Biochemist: The target is a response regulator receiver protein from an unclassified Chelativorans: MGRYGLGGSGRRETHSITARGDCRILVVAASPINRIVISRMIERIYLKTAAVSPEAALEAVATNRPALLIIDEGSYGDLDALLQAVADLRQSSATGFPRIVLIVEPSRLGNPGYDGIADAVIAKPIMPETLQPVVERLTRDPA

The starting minibinder has 65 residues: SLEEEKQQFKESLEKLVRNFPIDRGFKEAILQELKDSELTEQSAIQYRFAIMYFTEAYIRYLRAQ

Here is the predicted structure of the unmutated complex.
Amino acid sequence: MGRYGLGGSGRRETHSITARGDCRILVVAASPINRIVISRMIERIYLKTAAVSPEAALEAVATNRPALLIIDEGSYGDLDALLQAVADLRQSSATGFPRIVLIVEPSRLGNPGYDGIADAVIAKPIMPETLQPVVERLTRDPA
Amino acid sequence: SLEEEKQQFKESLEKLVRNFPIDRGFKEAILQELKDSELTEQSAIQYRFAIMYFTEAYIRYLRAQ
């Protein structure tokens, strides 16, 4: 009864997909207050986070291999450059990781520069009622 | 008034941060943000959440002594 069993005789691709138990969330925010607020909102749904400034984001992505990247757009830092660098990293690895949540000013909703990069876009103010369901959804099904 | 409430949230958060046993550089970065930020309805909401979370962290710290 195993006629459609896929034998493992073929070579495996070099891409490594993080197992569900390795779900790691990286918070990027220029505001130290927002790093705390976002991290604590996520910890309340029993998920672990690490939080970094934008300057450390790319190194942290490479080191921690997060499943989800939450980027708080602030008055500091260059969001477009960060998004492009993460998109390049996703393409070079041929995976869909990290998934990306953007937190932006309401006036920036619908920015076409987010299309194809962000998996979700959330308007400020940062509320647990909007952030937590999105984070749960995007971390439930690792690739 | 709403403006008075927003200012009280900012001051409460400042007091919590000053007393919290965290890295001095991080503490100073938070205090600088509070000094520089405009007090808006959006920032007041974020300060309210920050106050709640710092209070929880501080209570947890006291219990671990």
């Amino acid at each position: 009864m195993g006629r459609y069993g896929l034998g493992g005789s073929g070579r495996r691709e070099t891409h490594s997909i993080t197992a569900r138990g390795d779900c790691r969330i990286l918070v990027v925010a220029a505001s130290p207050i927002n790093r705390i607020v976002i991290s604590r909102m996520i910890e309340r749904i029993y998920l672990k986070t690490a939080a970094v400034s934008p300057e450390a984001a790319l190194e942290a992505v490479a080191t921690n291999r997060p499943a989800l990247l939450i980027i708080d757009e602030g008055s500091y830092g260059d969001l477009d450059a960060l998004l492009q660098a993460v998109a390049d990293l996703r393409q070079s690895s041929a995976t869909g990781f990290p998934r990306i949540v953007l937190i932006v000013e309401p006036s920036r909703l619908g920015n076409p520069g987010y299309d194809g990069i962000a998996d979700a876009v959330i308007a400020k103010p940062i509320m647990p009622e909007t952030l937590q369901p999105v984070v749960e959804r995007l971390t439930r099904d690792p690739a | 008034s709403l403006e008075e409430e927003k200012q009280q949230f900012k001051e409460s958060l400042e007091k919590l941060v000053r007393n919290f046993p965290i890295d001095r550089g991080f503490k100073e970065a938070i205090l600088q943000e509070l000094k520089d930020s405009e007090l808006t309805e959006q920032s007041a909401i974020q300060y309210r959440f920050a106050i709640m979370y710092f209070t929880e962290a501080y209570i947890r710290y006291l219990r671990a002594q």

Where do they meet?

Structural biologist: The binder's second and third helices lie against a helical stretch of the target, from Pro32 to Arg44, and the loop from Lys124 to Met127. All structures and outcomes here come from computation, with no measurement behind them. Each candidate is compared with the parent, the best design so far.

Biochemist: How does Q46F compare with the starting design?

Structural biologist: It is predicted to fall far short. Gln46, on the binder's third helix, rests against the target's Ile126 and hydrogen-bonds to its backbone. Phenylalanine is bulkier and cannot make that bond, which may be why no reliable bound arrangement emerges.

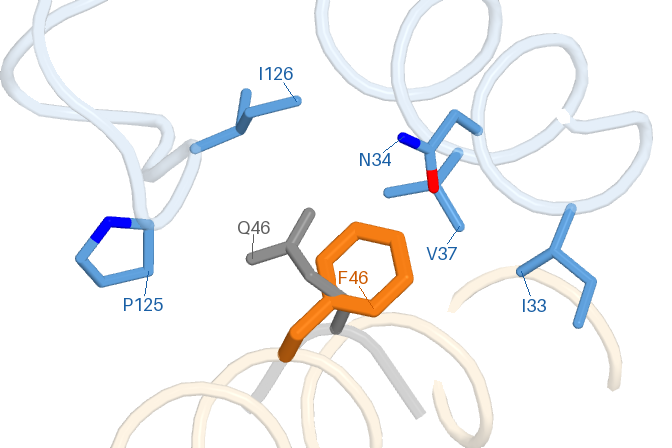
Q46F near target Ile33, Val37 and Ile126, with the old side chain gray, the new one orange and target residues blue. Here and below, any dashes link polar atoms that lie close in one sampled model; the discussion ignores those that don't recur across predictions.

Biochemist: What is the net effect of A29E?

Structural biologist: A predicted gain in binding, so this becomes the parent. Ala29, on the second helix, only grazes the target's Pro32. Glutamate lies against that proline and reaches the target's Arg35 to form a salt bridge, so both its length and its charge seem useful.

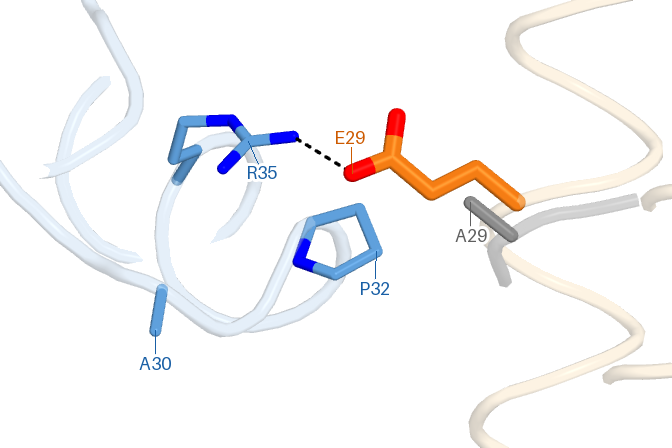
A29E with target Ala30, Pro32 and Arg35.

Biochemist: Should I worry about E56Y?

Structural biologist: Yes, binding is predicted to worsen sharply. In the parent, Glu56 on the third helix pairs with the target's Arg44. Tyrosine finds no lasting contact, and the binder's Tyr53 loses its hold on Arg44 too. The acid may keep that arginine positioned for both interactions.

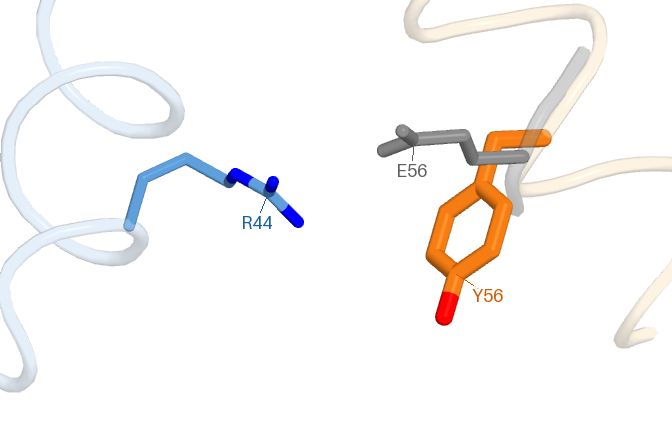
E56Y with target Arg44.

Biochemist: Up, down or flat for F49W?

Structural biologist: Flat, by the prediction, so the parent stays. Phe49, midway along the third helix, covers the target's Val37, Met41, Met127 and Pro128. Tryptophan keeps all but Met127. This hydrophobic patch apparently accepts a larger ring without rewarding it.

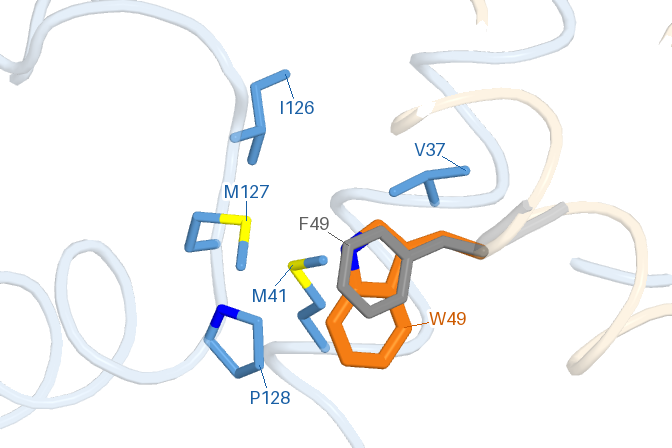
F49W with target Val37, Met41, Met127 and Pro128, the old binder overlaid on the new pose.

Biochemist: Would A50S be a stronger or a weaker candidate?

Structural biologist: Much weaker, the modelling suggests. The binder's Ala50 only brushes the target's Ile33 and Val37, yet serine leaves no dependable pose. Such light contacts hardly explain that. Perhaps a hydroxyl is costly to bury there, or serine destabilizes the helix.

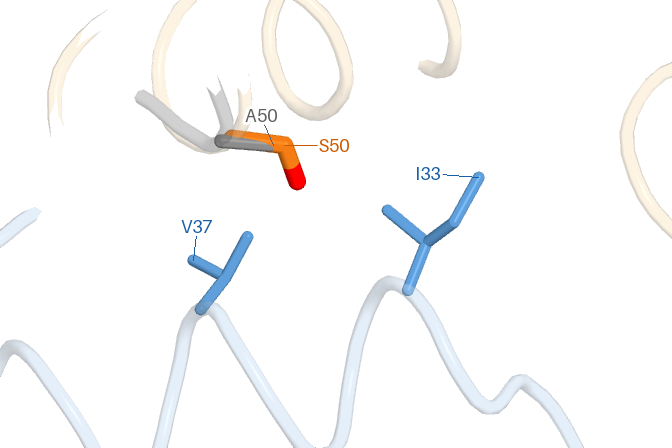
A50S with target Ile33 and Val37.

Biochemist: How does E29D/F54Y measure up against the parent?

Structural biologist: Its predicted affinity is lower. The shorter Asp29 loses the salt bridge to the target's Arg35 and scarcely reaches Pro32. On the third helix, Tyr54 lies against the target's Ile36 as phenylalanine does, but the binder's Ile30 loses contact with that residue. The missing bridge is a plausible cause, though the two changes cannot be separated.

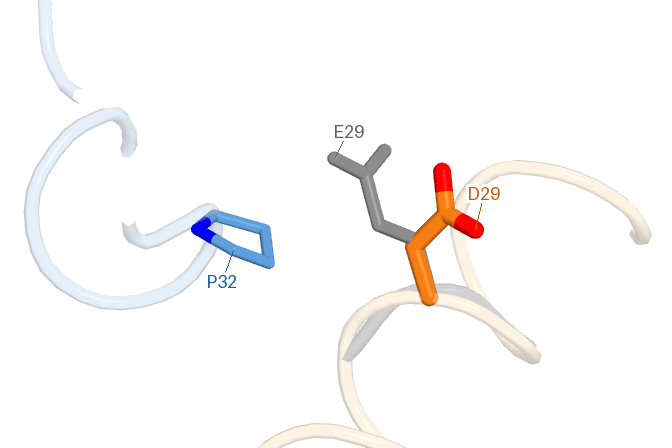
E29D with target Pro32, the old binder overlaid on the new pose.

Biochemist: What does I45W do overall?

Structural biologist: It gives a net loss in predicted binding. Ile45, early in the third helix, sits on the target's Pro125. Tryptophan keeps that contact and adds Met127, so the contacts alone don't account for the loss. The bulky ring may fit awkwardly against this loop.

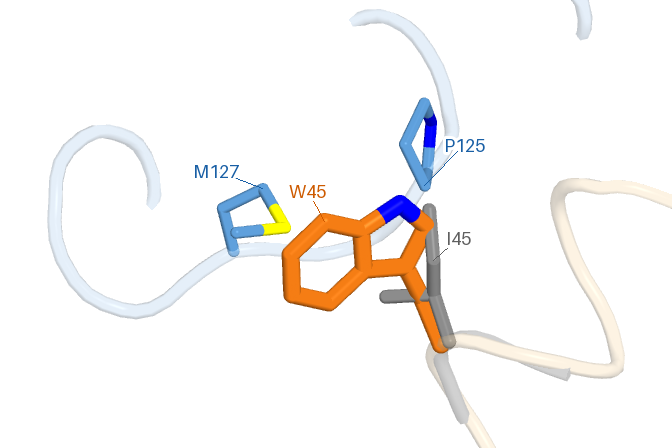
I45W with target Pro125 and Met127, the old binder overlaid on the new pose.

Biochemist: Might F54L wreck binding?

Structural biologist: No, it is predicted to enhance it greatly, and becomes the parent, keeping Glu29. The binder's Phe54 rests on the target's Ile36, whereas leucine only skims Ile36 and Leu6, and the binder's Ile30 also loses Ile36. The gain isn't evident from these contacts. A smaller aliphatic side chain may let the helices settle better.

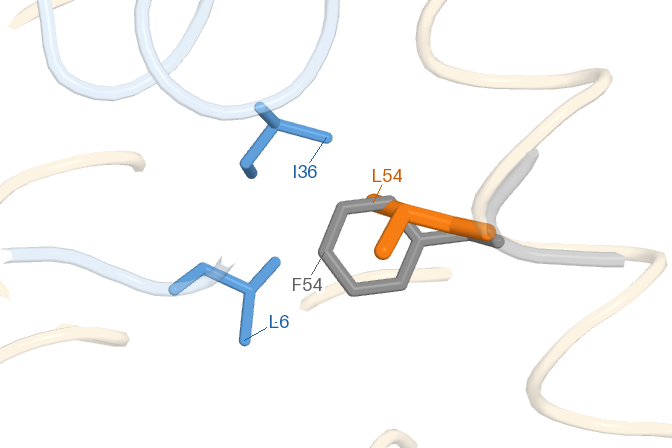
F54L with target Leu6 and Ile36.

Biochemist: Which way does R60M move things?

Structural biologist: The computed result is flat, and the parent stands. Arg60, late in the third helix, puts a positive charge near the target's Arg40. Methionine removes that charge but makes no steady contact. The repulsion presumably costs little.

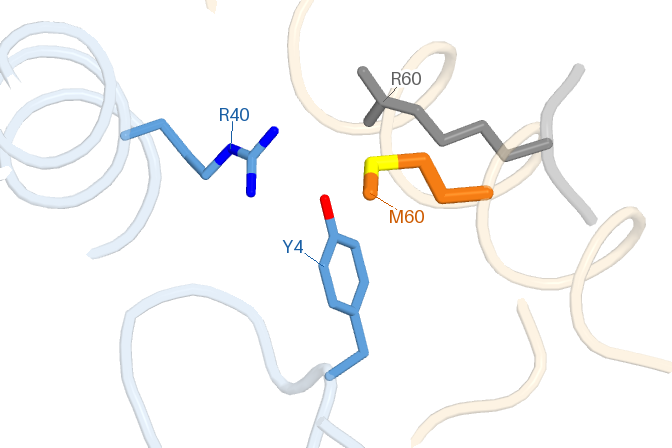
R60M with target Tyr4 and Arg40.

Biochemist: Stronger or weaker with E33L?

Structural biologist: Far weaker in the prediction. Glu33, on the second helix, hydrogen-bonds to the target's Ser31 and the backbone of its Ile33. Leucine nestles against Ser31, Pro32 and Ile33 but makes neither bond. Exposed backbone amides at the start of a helix suit a carboxylate, and hydrophobic contact seems a poor substitute.

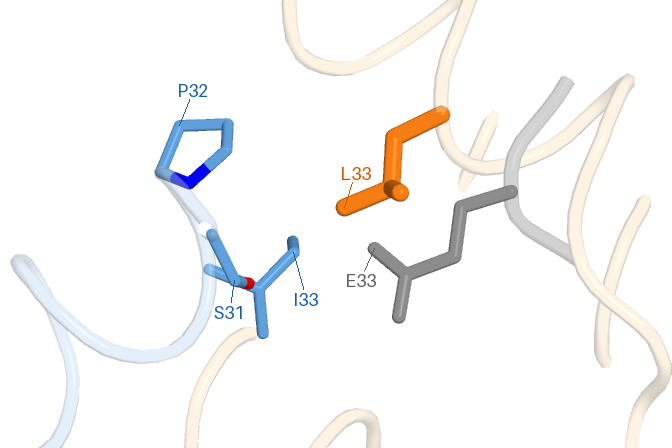
E33L with target Ser31, Pro32 and Ile33.

Biochemist: Where does F49S/Y53E stand relative to the parent?

Structural biologist: Far below it in predicted affinity, with no trustworthy pose. Phe49 covers the hydrophobic patch, and Tyr53, a turn further along, lies across the target's Val37, Arg40, Met41 and Arg44. Replacing both rings with polar groups probably strips the center of the interface, though I can't divide the blame.

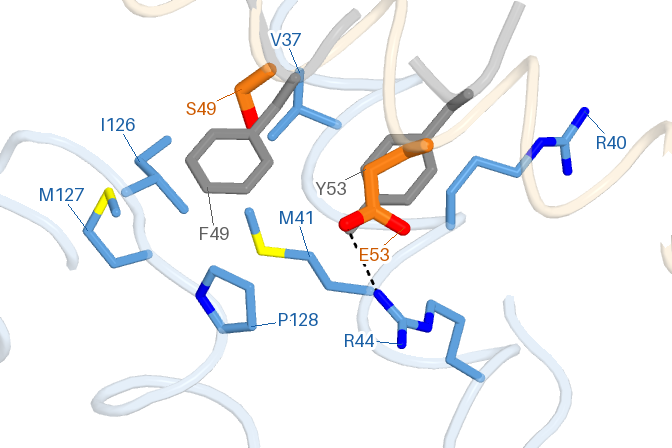
F49S/Y53E with target Val37, Arg40, Met41, Arg44, Met127 and Pro128.

Biochemist: What is the balance for Q46I/R60W?

Structural biologist: A net loss in modelled binding. Ile46 touches the target's Val37 and Ile126 but gives up the backbone hydrogen bond. Trp60 contacts the target's Met1, while the binder's Gln42 loses Lys124. Either change could be responsible, although Q46F also removes that bond and suffers.

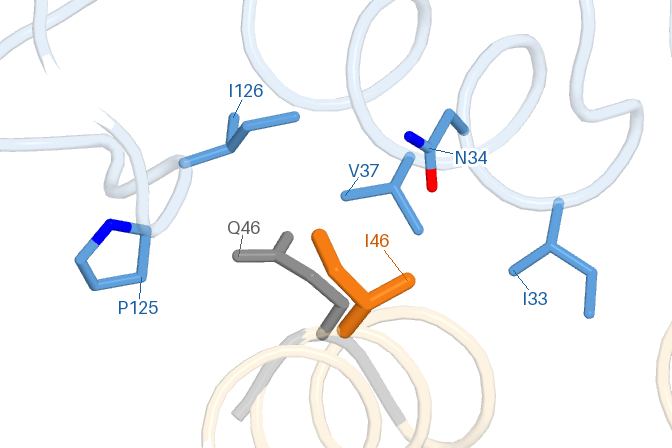
Q46I with target Ile33, Val37, Pro125 and Ile126.

Biochemist: Is L34K cause for concern?

Structural biologist: Yes, binding is expected to drop steeply. Leu34, on the second helix, is one of several binder residues enclosing the target's Ile33. Lysine keeps no stable contact with the target, probably because its charged tip prefers water.

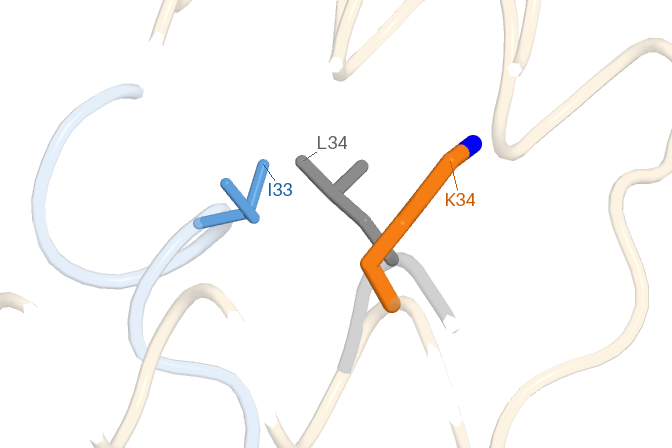
L34K with target Ile33.

Biochemist: And F49Y: up, down or flat?

Structural biologist: Predicted flat, so Phe49 stays. Tyrosine covers the same Val37, Met41, Met127 and Pro128, and the binder's Ile22 picks up the target's Leu6 without evident benefit. Together with tryptophan, this suggests that the choice of aromatic ring matters little.

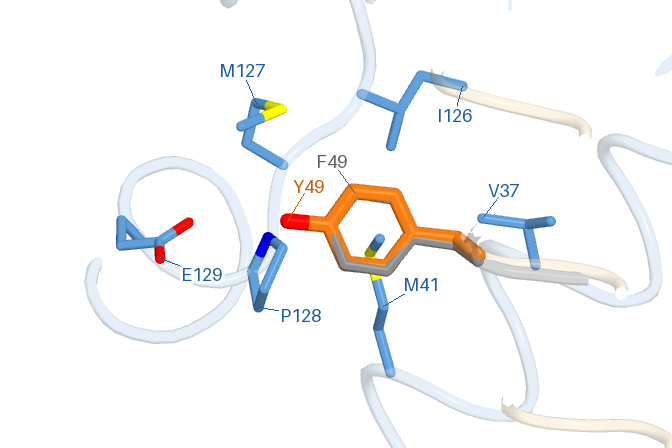
F49Y with target Val37, Met41, Met127 and Pro128.

Biochemist: Does L34Q come out stronger or weaker?

Structural biologist: Much weaker, as modelled. Like lysine, glutamine loses leucine's contact with the target's Ile33. Since it is neutral, the shared problem appears to be the loss of a hydrophobic side chain, rather than charge alone.

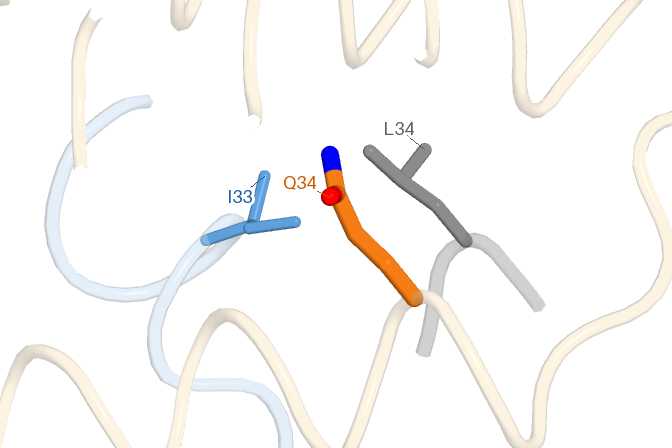
L34Q with target Ile33.

Biochemist: How does I22M/M52E compare with the parent?

Structural biologist: It is predicted to outperform it, and both changes are kept. Ile22, in a binder loop, just grazes the target's Leu6, and Met22 has no persistent contact. On the third helix, Met52 has none either, but Glu52 forms a salt bridge with the target's Arg44. That bridge is the likelier explanation, though neither change appears alone.

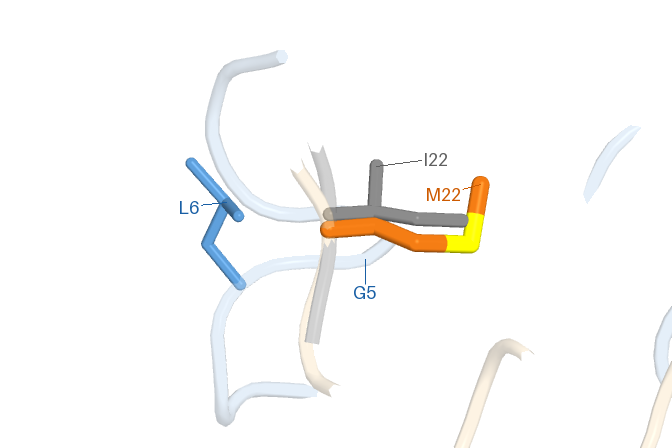
I22M with target Gly5 and Leu6.

Biochemist: Which design is best overall?

Structural biologist: That one, I22M/A29E/M52E/F54L relative to the start. It has a confidently modelled interface and far better predicted binding: SLEEEKQQFKESLEKLVRNFPMDRGFKEEILQELKDSELTEQSAIQYRFAIEYLTEAYIRYLRAQ

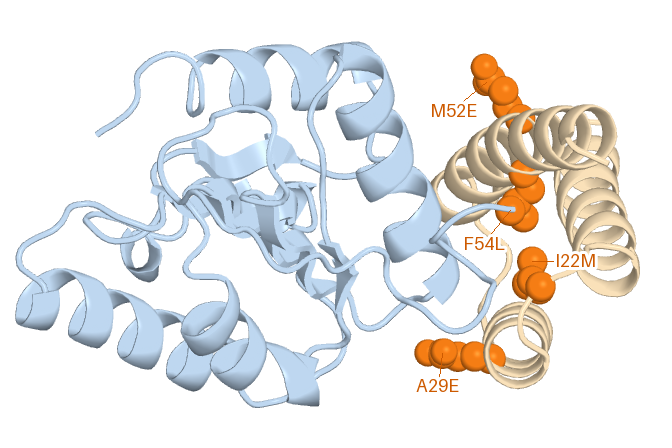
The final complex, with the target pale blue, the binder pale orange and side chains differing from the start as orange spheres.

Biochemist: So what does this target want from a binder?

Structural biologist: The predictions favor a hydrophobic center with well-placed polar partners around it. In the final design, binder Phe26, Ile30, Leu34 and Tyr47 cover the target's Pro32, Ile33 and Ile36. An aromatic at binder position 49, alongside Tyr53, covers Val37 and Met41. Leucine is preferred to phenylalanine at 54, isoleucine to tryptophan at 45, and alanine to serine at 50.

They also favor binder Glu33 and Gln46 for hydrogen bonds to the target's backbone, and glutamates facing its arginines: Glu29 for Arg35, Glu56 for Arg40 and Arg44, and probably Glu52 for Arg44. They argue against trading those hydrogen bonds or salt bridges for hydrophobic bulk, putting polar residues at binder position 34, or removing the rings at 49 and 53 together.